Engineer: The target is UCP014873, a membrane protein of unknown function from Ktedonobacter.

Target sequence: MAESRLIALVFDGEQEAEQLWLRTQELQRSGLIPPGDAAIVIIRLDGQVIVQQVVDPTDGDAFNAQTWEYVIKTLLSGWGEGIDDWFVQQVKQHLLPGTSALFLLVDPSKAQEVVHALRGYPGKRFYSVLSTEDKARIRAAAGQA

Starting minibinder: NEEEEKEEKLKKEIFKVLKEIYPNLKDPKIIKKGENFRLSYAAIEGGYGPHHIYLTQNLKSLLETLKEKRKELQ

Folding the sequences together gives this model.
């Protein structure tokens, strides 16, 4: 398992993260950007939290649904194992009722390509690095052996 | 009691709406912990499907969210 760039794209509406994910999938299927792990979070106006694990974890290094749920819950509580403190603070400040976010884990060598391909979208963007060891600790804390 | 009966009615309707959205869904489950409900399921499509987790304090709000999703997918 190689290190990853953790990217959050946070939108002021409940629908935009799903729309961006559909576009991201199109780019991945067309070979225009590389594959990577992803999750969608929607915070409804009434405070309901929806987490969608959208990448099949059976191919190795992807987080399963319980791990993404753990990561999202800790970020919303103001902390994150192995995650840059600035990233945690920014996600908590912006991922509010009535918003959504797309989270991406991408190969560091491809992160600029992914960010560039998505630059036309209006969301706020935050970045952190997760080492192989950080990802392992996160999985263990979430119960993903 | 009356509250438990309302909860069970809402859970049954939630599962009914989920099945209408995803006829092949796998492992639908609602767990209550304190004041929080956690719905989880895998929306099976071609052997794998997205896993959805909903966290809410209000099953009625969850049901309405799923009805909106059903309407979007008509």
């Amino acid at each position: 398992m190689a290190e990853s760039r953790l990217i959050a794209l946070v939108f002021d509406g409940e629908q935009e993260a799903e729309q961006l994910w559909l576009r991201t999938q199109e780019l991945q299927r067309s070979g225009l950007i590389p594959p990577g792990d992803a999750a969608i979070v929607i915070i409804r106006l009434d405070g309901q939290v929806i987490v969608q694990q959208v990448v099949d974890p059976t191919d190795g290094d992807a987080f399963n649904a319980q791990t993404w749920e753990y990561v999202i819950k800790t970020l919303l509580s103001g902390w994150g194992e192995g995650i840059d403190d600035w990233f945690v603070q920014q996600v908590k400040q912006h991922l509010l009722p009535g918003t959504s976010a797309l989270f991406l884990l991408v190969d560091p060598s491809k992160a600029q390509e992914v960010v560039h391909a998505l630059r036309g979208y209006p969301g706020k963007r935050f970045y952190s690095v997760l080492s192989t060891e950080d990802k392992a600790r996160i999985r263990a804390a979430a119960g993903q052996a | 009691n009356e509250e438990e009966e309302k909860e069970e009615k809402l859970k049954k309707e939630i599962f009914k709406v989920l099945k209408e959205i995803y006829p092949n869904l796998k492992d639908p489950k609602i767990i209550k912990k304190g004041e929080n409900f956690r719905l989880s399921y895998a929306a099976i499509e071609g052997g794998y499907g997205p896993h959805h987790i909903y966290l809410t304090q209000n099953l009625k709000s969850l049901l309405e969210t799923l009805k909106e999703k059903r309407k979007e997918l008509q």

Analyst: Every structure and binding outcome here is predicted rather than measured.

Engineer: What does Leu55Arg + Glu68Asp do to the binder?

Analyst: Binder Leu55 pairs its backbone with target Val49 and rests against Val49 and Lys73, while binder Glu68 forms a salt bridge with target Arg44. The variant ranks far lower than the starting design. The pose changes, with Arg55 pairing with target Val51 and bridging to Glu69. Asp68 still reaches target Arg44 but lies near the like-charged Glu14. Arginine may pull the strand out of register, though neither swap is isolated.

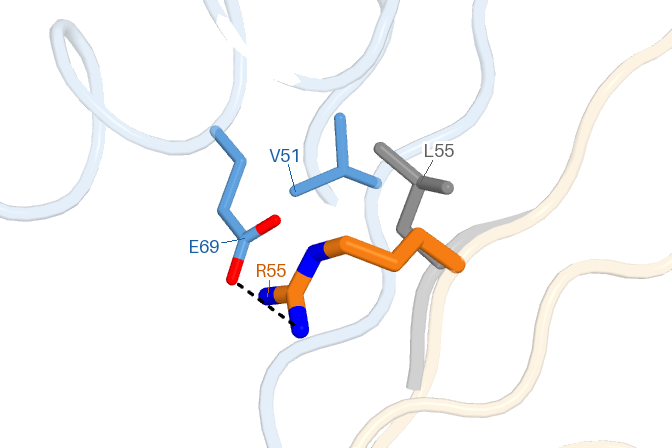
Leu55Arg near target Val51 and Glu69, with the old binder overlaid on the new pose, the old side chain gray, the new one orange and target residues blue. Dashes in these pictures mark polar contacts in a single prediction; the text goes by what most predictions agree on, which may be fewer bonds.

Engineer: And Glu68Lys alone?

Analyst: This reverses the charge on the binder's second helix opposite target Arg44. It is predicted to weaken binding greatly, and no reliable pose emerges. The likely cause is that a salt bridge gives way to repulsion.

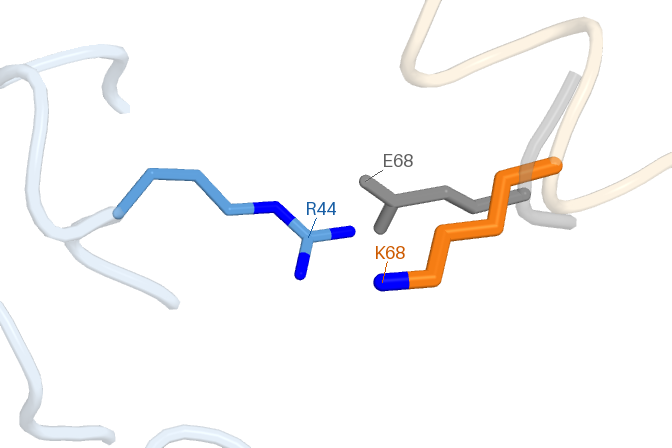
Glu68Lys beside target Arg44.

Engineer: How about Pro50Gln + Thr56Tyr?

Analyst: Both sit on the binder's third strand, where Pro50 grazes target Gln53 and Thr56 lies against target Gln48. The variant ranks far lower, without a dependable pose. Tyrosine may be too bulky there, but either swap could be responsible.

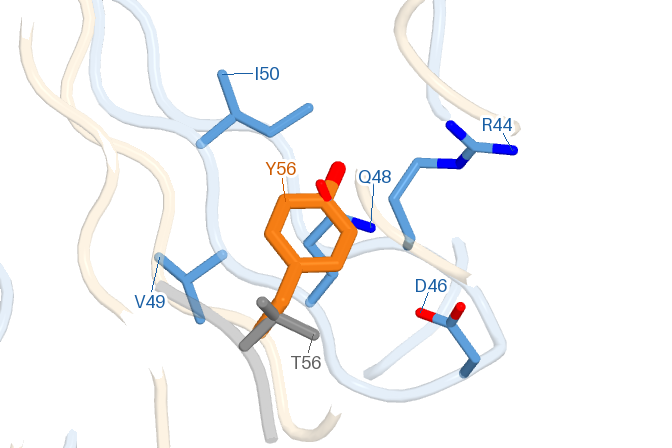
Thr56Tyr overlaid on the earlier pose, near target Gln48, Val49 and Ile50.

Engineer: What happens with Ser61Asp?

Analyst: Ser61, on the binder's second helix, hydrogen-bonds to target Asp46. The swap is predicted to strengthen binding, and this variant becomes the incumbent. Asp61 sits against target Asp46, where like charges would ordinarily repel, so the contacts do not explain the gain.

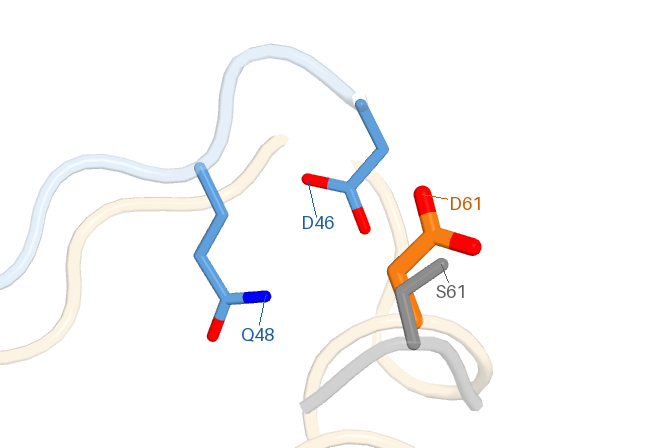
Ser61Asp with target Asp46 and Gln48.

Engineer: And Ile53Leu + Leu62Tyr?

Analyst: Binder Ile53 pairs its backbone with target Val51 and leans on the target helix at Ala65 and Glu69. Leu62, on the binder's second helix, only brushes target Gln48. This ranks far below the incumbent and cannot be placed with confidence. Beta-branched isoleucine may support the strand better than leucine, or tyrosine may crowd the helix.

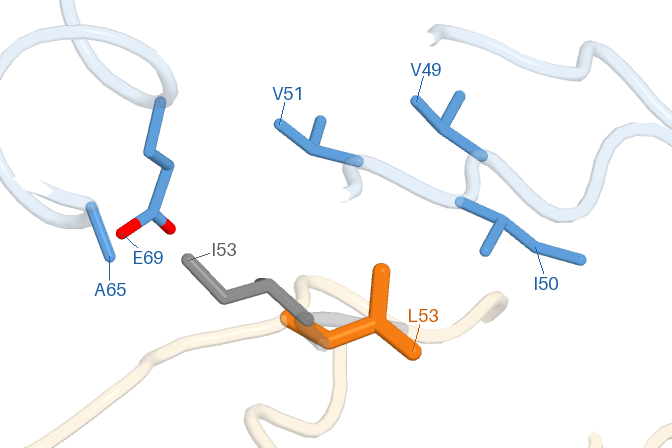
Ile53Leu superimposed on the earlier pose, near target Val51, Ala65 and Glu69.

Engineer: What about Arg38Lys + Leu62Phe?

Analyst: Arg38, on the binder's second strand, forms a salt bridge with target Glu69, while binder Leu62 hardly reaches the target. The pair is predicted to weaken binding sharply, leaving the pose uncertain. Lysine keeps the charge but lacks arginine's broad hydrogen-bonding head. However, both variants with a ring at binder position 62 fare badly, so bulk there is also a plausible cause.

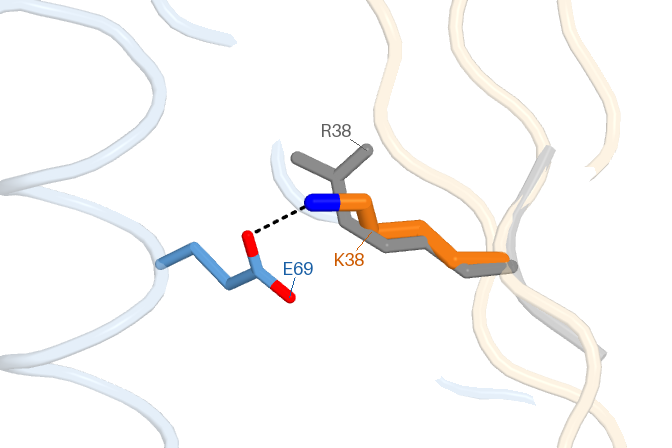
Arg38Lys beside target Glu69.

Engineer: How does Lys9Arg + Tyr48Arg fare?

Analyst: Lys9, on the binder's first helix, has no consistent target contact. Tyr48, on its third strand, hydrogen-bonds to target Gln53 and covers Val55, Asp56 and Pro57. The variant ranks lower. Arg9 still finds no steady partner, and Arg48 forms a salt bridge with target Asp56, which may not repay the lost ring packing.

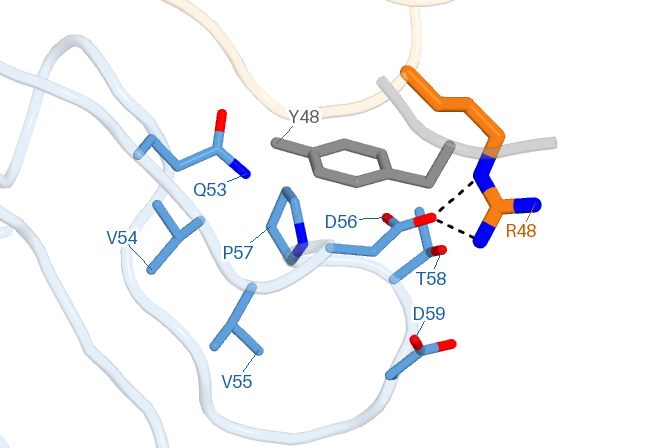
Tyr48Arg near target Gln53, Val55, Asp56 and Pro57.

Engineer: And His51Ala + Thr65Met?

Analyst: Binder His51 pairs its backbone with target Gln53 and touches Ala65. Thr65, on the binder's second helix, hydrogen-bonds to target Arg44 and Gln48. Predicted binding weakens greatly, with no trustworthy pose. Alanine offers less packing surface and methionine has no hydroxyl, so either loss could matter.

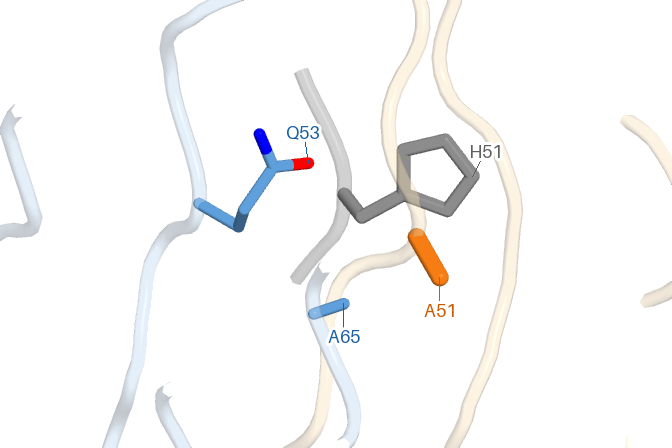
His51Ala overlaid on the earlier pose, with target Gln53 and Ala65.

Engineer: What comes of Thr56Val + Asp61Arg?

Analyst: Binder Thr56 touches target Gln48, and binder Asp61 adjoins target Asp46. The variant ranks far lower and has no reliable pose. Arginine looks like a natural partner for that aspartate, but its length may not fit, or the hydroxyl lost from Thr56 may matter more.

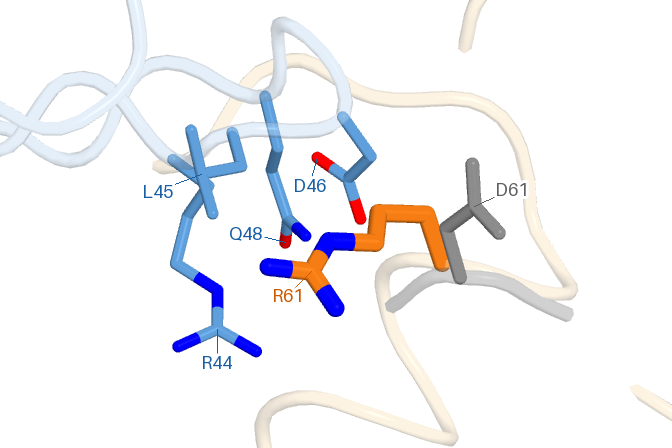
Asp61Arg placed on the earlier pose, near target Arg44, Asp46 and Gln48.

Engineer: How about Pro50Ile + His51Gln?

Analyst: Binder Pro50 skims target Gln53 and Val54, while binder His51 pairs with target Gln53 and touches Ala65. This ranks higher and becomes the incumbent. Binder Ile50 nestles against target Trp21 and Val54, and Gln51 keeps the histidine's contacts. Binder Gly49 gains a backbone hydrogen bond with target Val55, and binder Tyr48 trades target Gln53, Val55 and Asp56 for Val54. Removing proline plausibly lets the strand pairing extend, though glutamine may contribute.

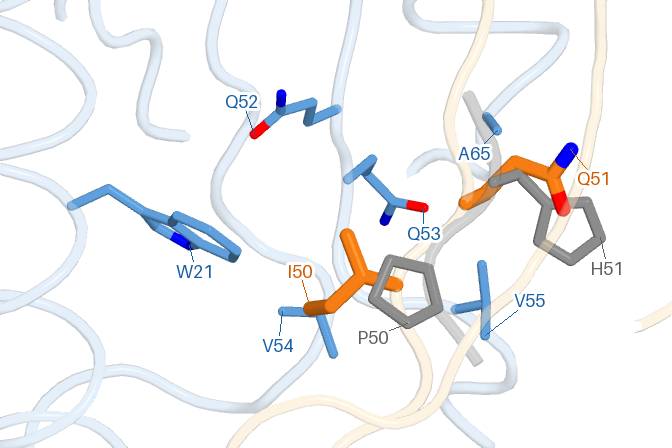
Pro50Ile + His51Gln with target Trp21, Gln53, Val54 and Ala65.

Engineer: And Gly46Arg + Gly49Leu?

Analyst: Gly46, in a binder loop, scarcely meets target Arg29, and binder Gly49 pairs with target Val55. The swaps are predicted to strengthen binding, and both carry forward. Arg46 bridges to target Glu18 and lies along Leu22. Leu49 keeps the backbone bond and adds packing against target Val55. Binder Tyr48 also picks up target Trp21, and binder Leu55 reaches target Glu69. The gain probably comes from covering surface that the glycines leave empty.

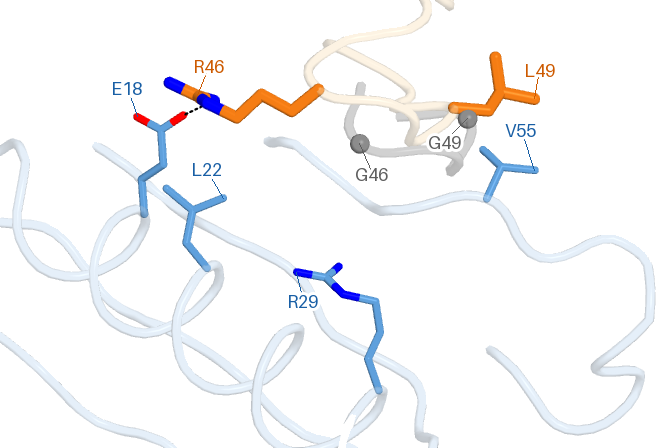
Gly46Arg + Gly49Leu with target Glu18, Leu22, Arg29 and Val55.

Engineer: What does Leu49Met + Ile50Trp do?

Analyst: In the incumbent, Leu49 holds target Val55, and binder Ile50 now rests on target Gln52. The variant ranks about the same, so the incumbent stays. Met49 keeps leucine's contacts, and Trp50 spreads across target Trp21, Ile40, Gln52, Gln53 and Val54. Binder Tyr48 loses target Gln25, which might offset the broader packing.

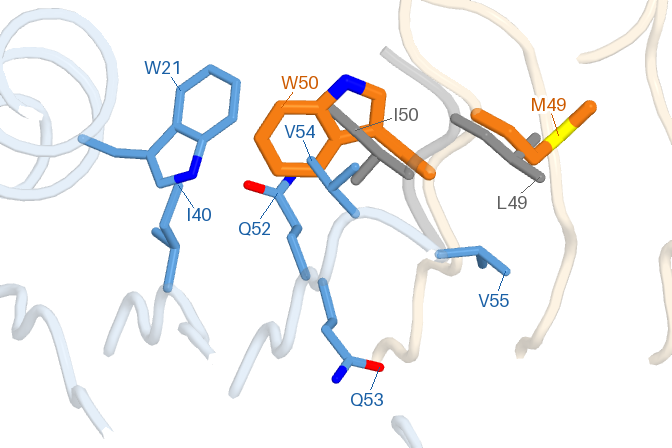
Leu49Met + Ile50Trp near target Trp21, Ile40, Gln52 and Val55.

Engineer: And Ile50Val?

Analyst: This trims the binder side chain lying on target Gln52. Predicted binding is essentially unchanged, and the swap is not kept. Valine makes the same contact, suggesting that isoleucine's extra carbon adds little.

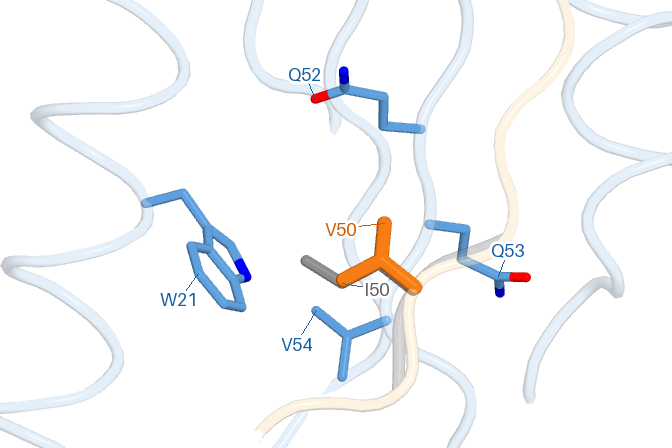
Ile50Val with target Trp21, Gln52, Gln53 and Val54.

Engineer: What about Ile50Tyr?

Analyst: The same binder isoleucine, against target Gln52, gives way to a ring with a hydroxyl. The variant ranks about level, and the incumbent remains. Tyr50 hydrogen-bonds to target Trp21 and Gln25 and contacts Trp21 and Val54, but binder Tyr48 loses target Trp21. The two tyrosines may compete for one patch.

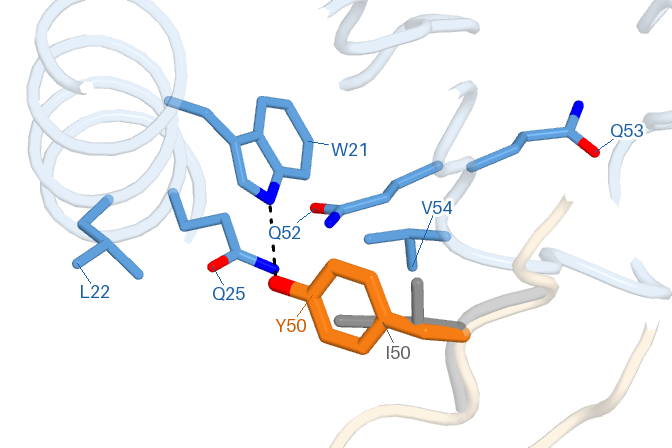
Ile50Tyr near target Trp21, Gln25 and Val54.

Engineer: How does Thr56Ala + Glu68Met fare?

Analyst: Binder Thr56 meets target Gln48, and binder Glu68 bridges to target Arg44. The pair is predicted to weaken binding greatly. Ala56 keeps its contact, but Met68 only grazes the arginine. Binder Arg46, Tyr48 and Asp61 also lose their bridge or packing with target Glu18, Trp21 and Asp46, respectively. Losing the acid is the likelier cause, given Glu68Lys, although every variant that changes Thr56 also falls.

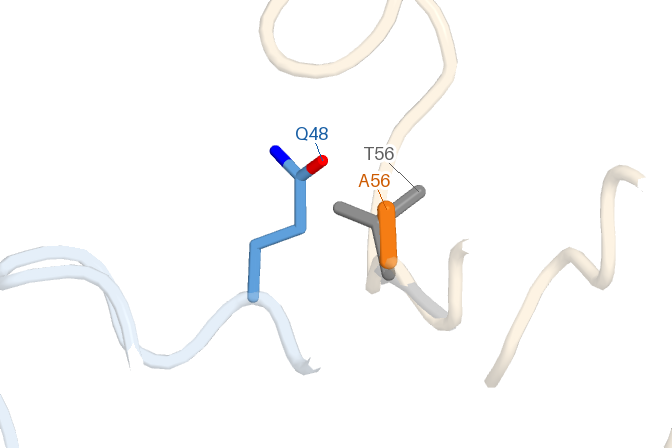
Thr56Ala beside target Gln48.

Engineer: And Tyr48Arg + His52Asn?

Analyst: Binder Tyr48 now lies against target Trp21, Gln25 and Val54 and hydrogen-bonds to Arg29. Binder His52 touches and hydrogen-bonds to target Gln52. The variant ranks about the same and is not adopted. Arg48 hydrogen-bonds to target Gln28 and contacts Pro35 and Val54, Asn52 keeps only the packing, and binder Ile50 regains target Val54. Arginine finds different partners than in Lys9Arg + Tyr48Arg, perhaps because its neighbors have changed, which could explain why it is tolerated here.

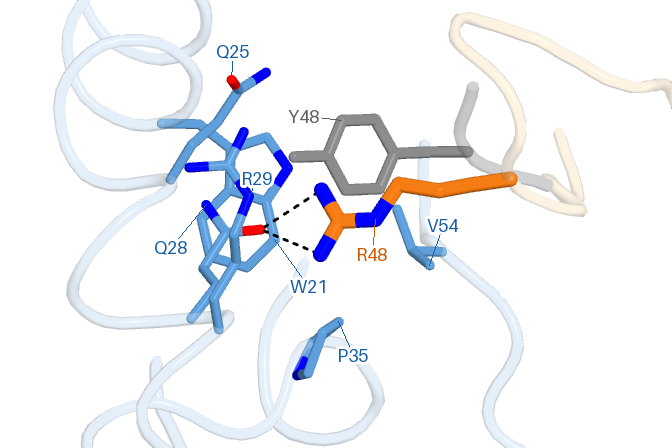
Tyr48Arg with target Trp21, Gln28, Arg29, Pro35 and Val54.

Engineer: Which design ranks highest overall?

Analyst: The one carrying Gly46Arg + Gly49Leu + Pro50Ile + His51Gln + Ser61Asp. It ranks far higher than the start, and its interface is predicted with confidence.

Final sequence: NEEEEKEEKLKKEIFKVLKEIYPNLKDPKIIKKGENFRLSYAAIERGYLIQHIYLTQNLKDLLETLKEKRKELQ

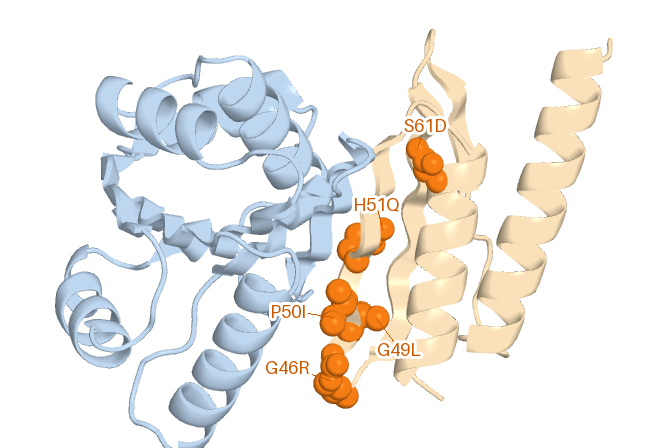
The whole final complex, with the target pale blue, the binder pale orange and side chains that differ from the start as orange spheres.

Engineer: What does this target want from a binder?

Analyst: The predictions favor a continuous strand, with binder positions 49, 51, 53 and 55 pairing backbones with target Val55, Gln53, Val51 and Val49. Leucine or methionine suits 49, glutamine fits 51, and the best design keeps hydrophobic Ile53 and Leu55. Binder position 50 takes isoleucine, valine, tyrosine or tryptophan about equally, so extra contacts there bring no predicted gain.

Around the strand, they favor salt bridges from binder Glu68 to target Arg44, binder Arg38 to target Glu69, and binder Arg46 to target Glu18. Only the first has support from a single swap. Small polar Thr56 and Thr65 on the binder meet target Gln48, and binder Asp61 is favored despite its like-charged neighbor. Binder Tyr48 covers the target helix near Trp21, with arginine tolerated only in the later setting.

The clearest thing to avoid is a positive charge at binder position 68. Paired swaps also caution, less certainly, against proline or glycine in the pairing strand, arginine at 55 or 61, rings at 62, and replacing Thr56 or Thr65.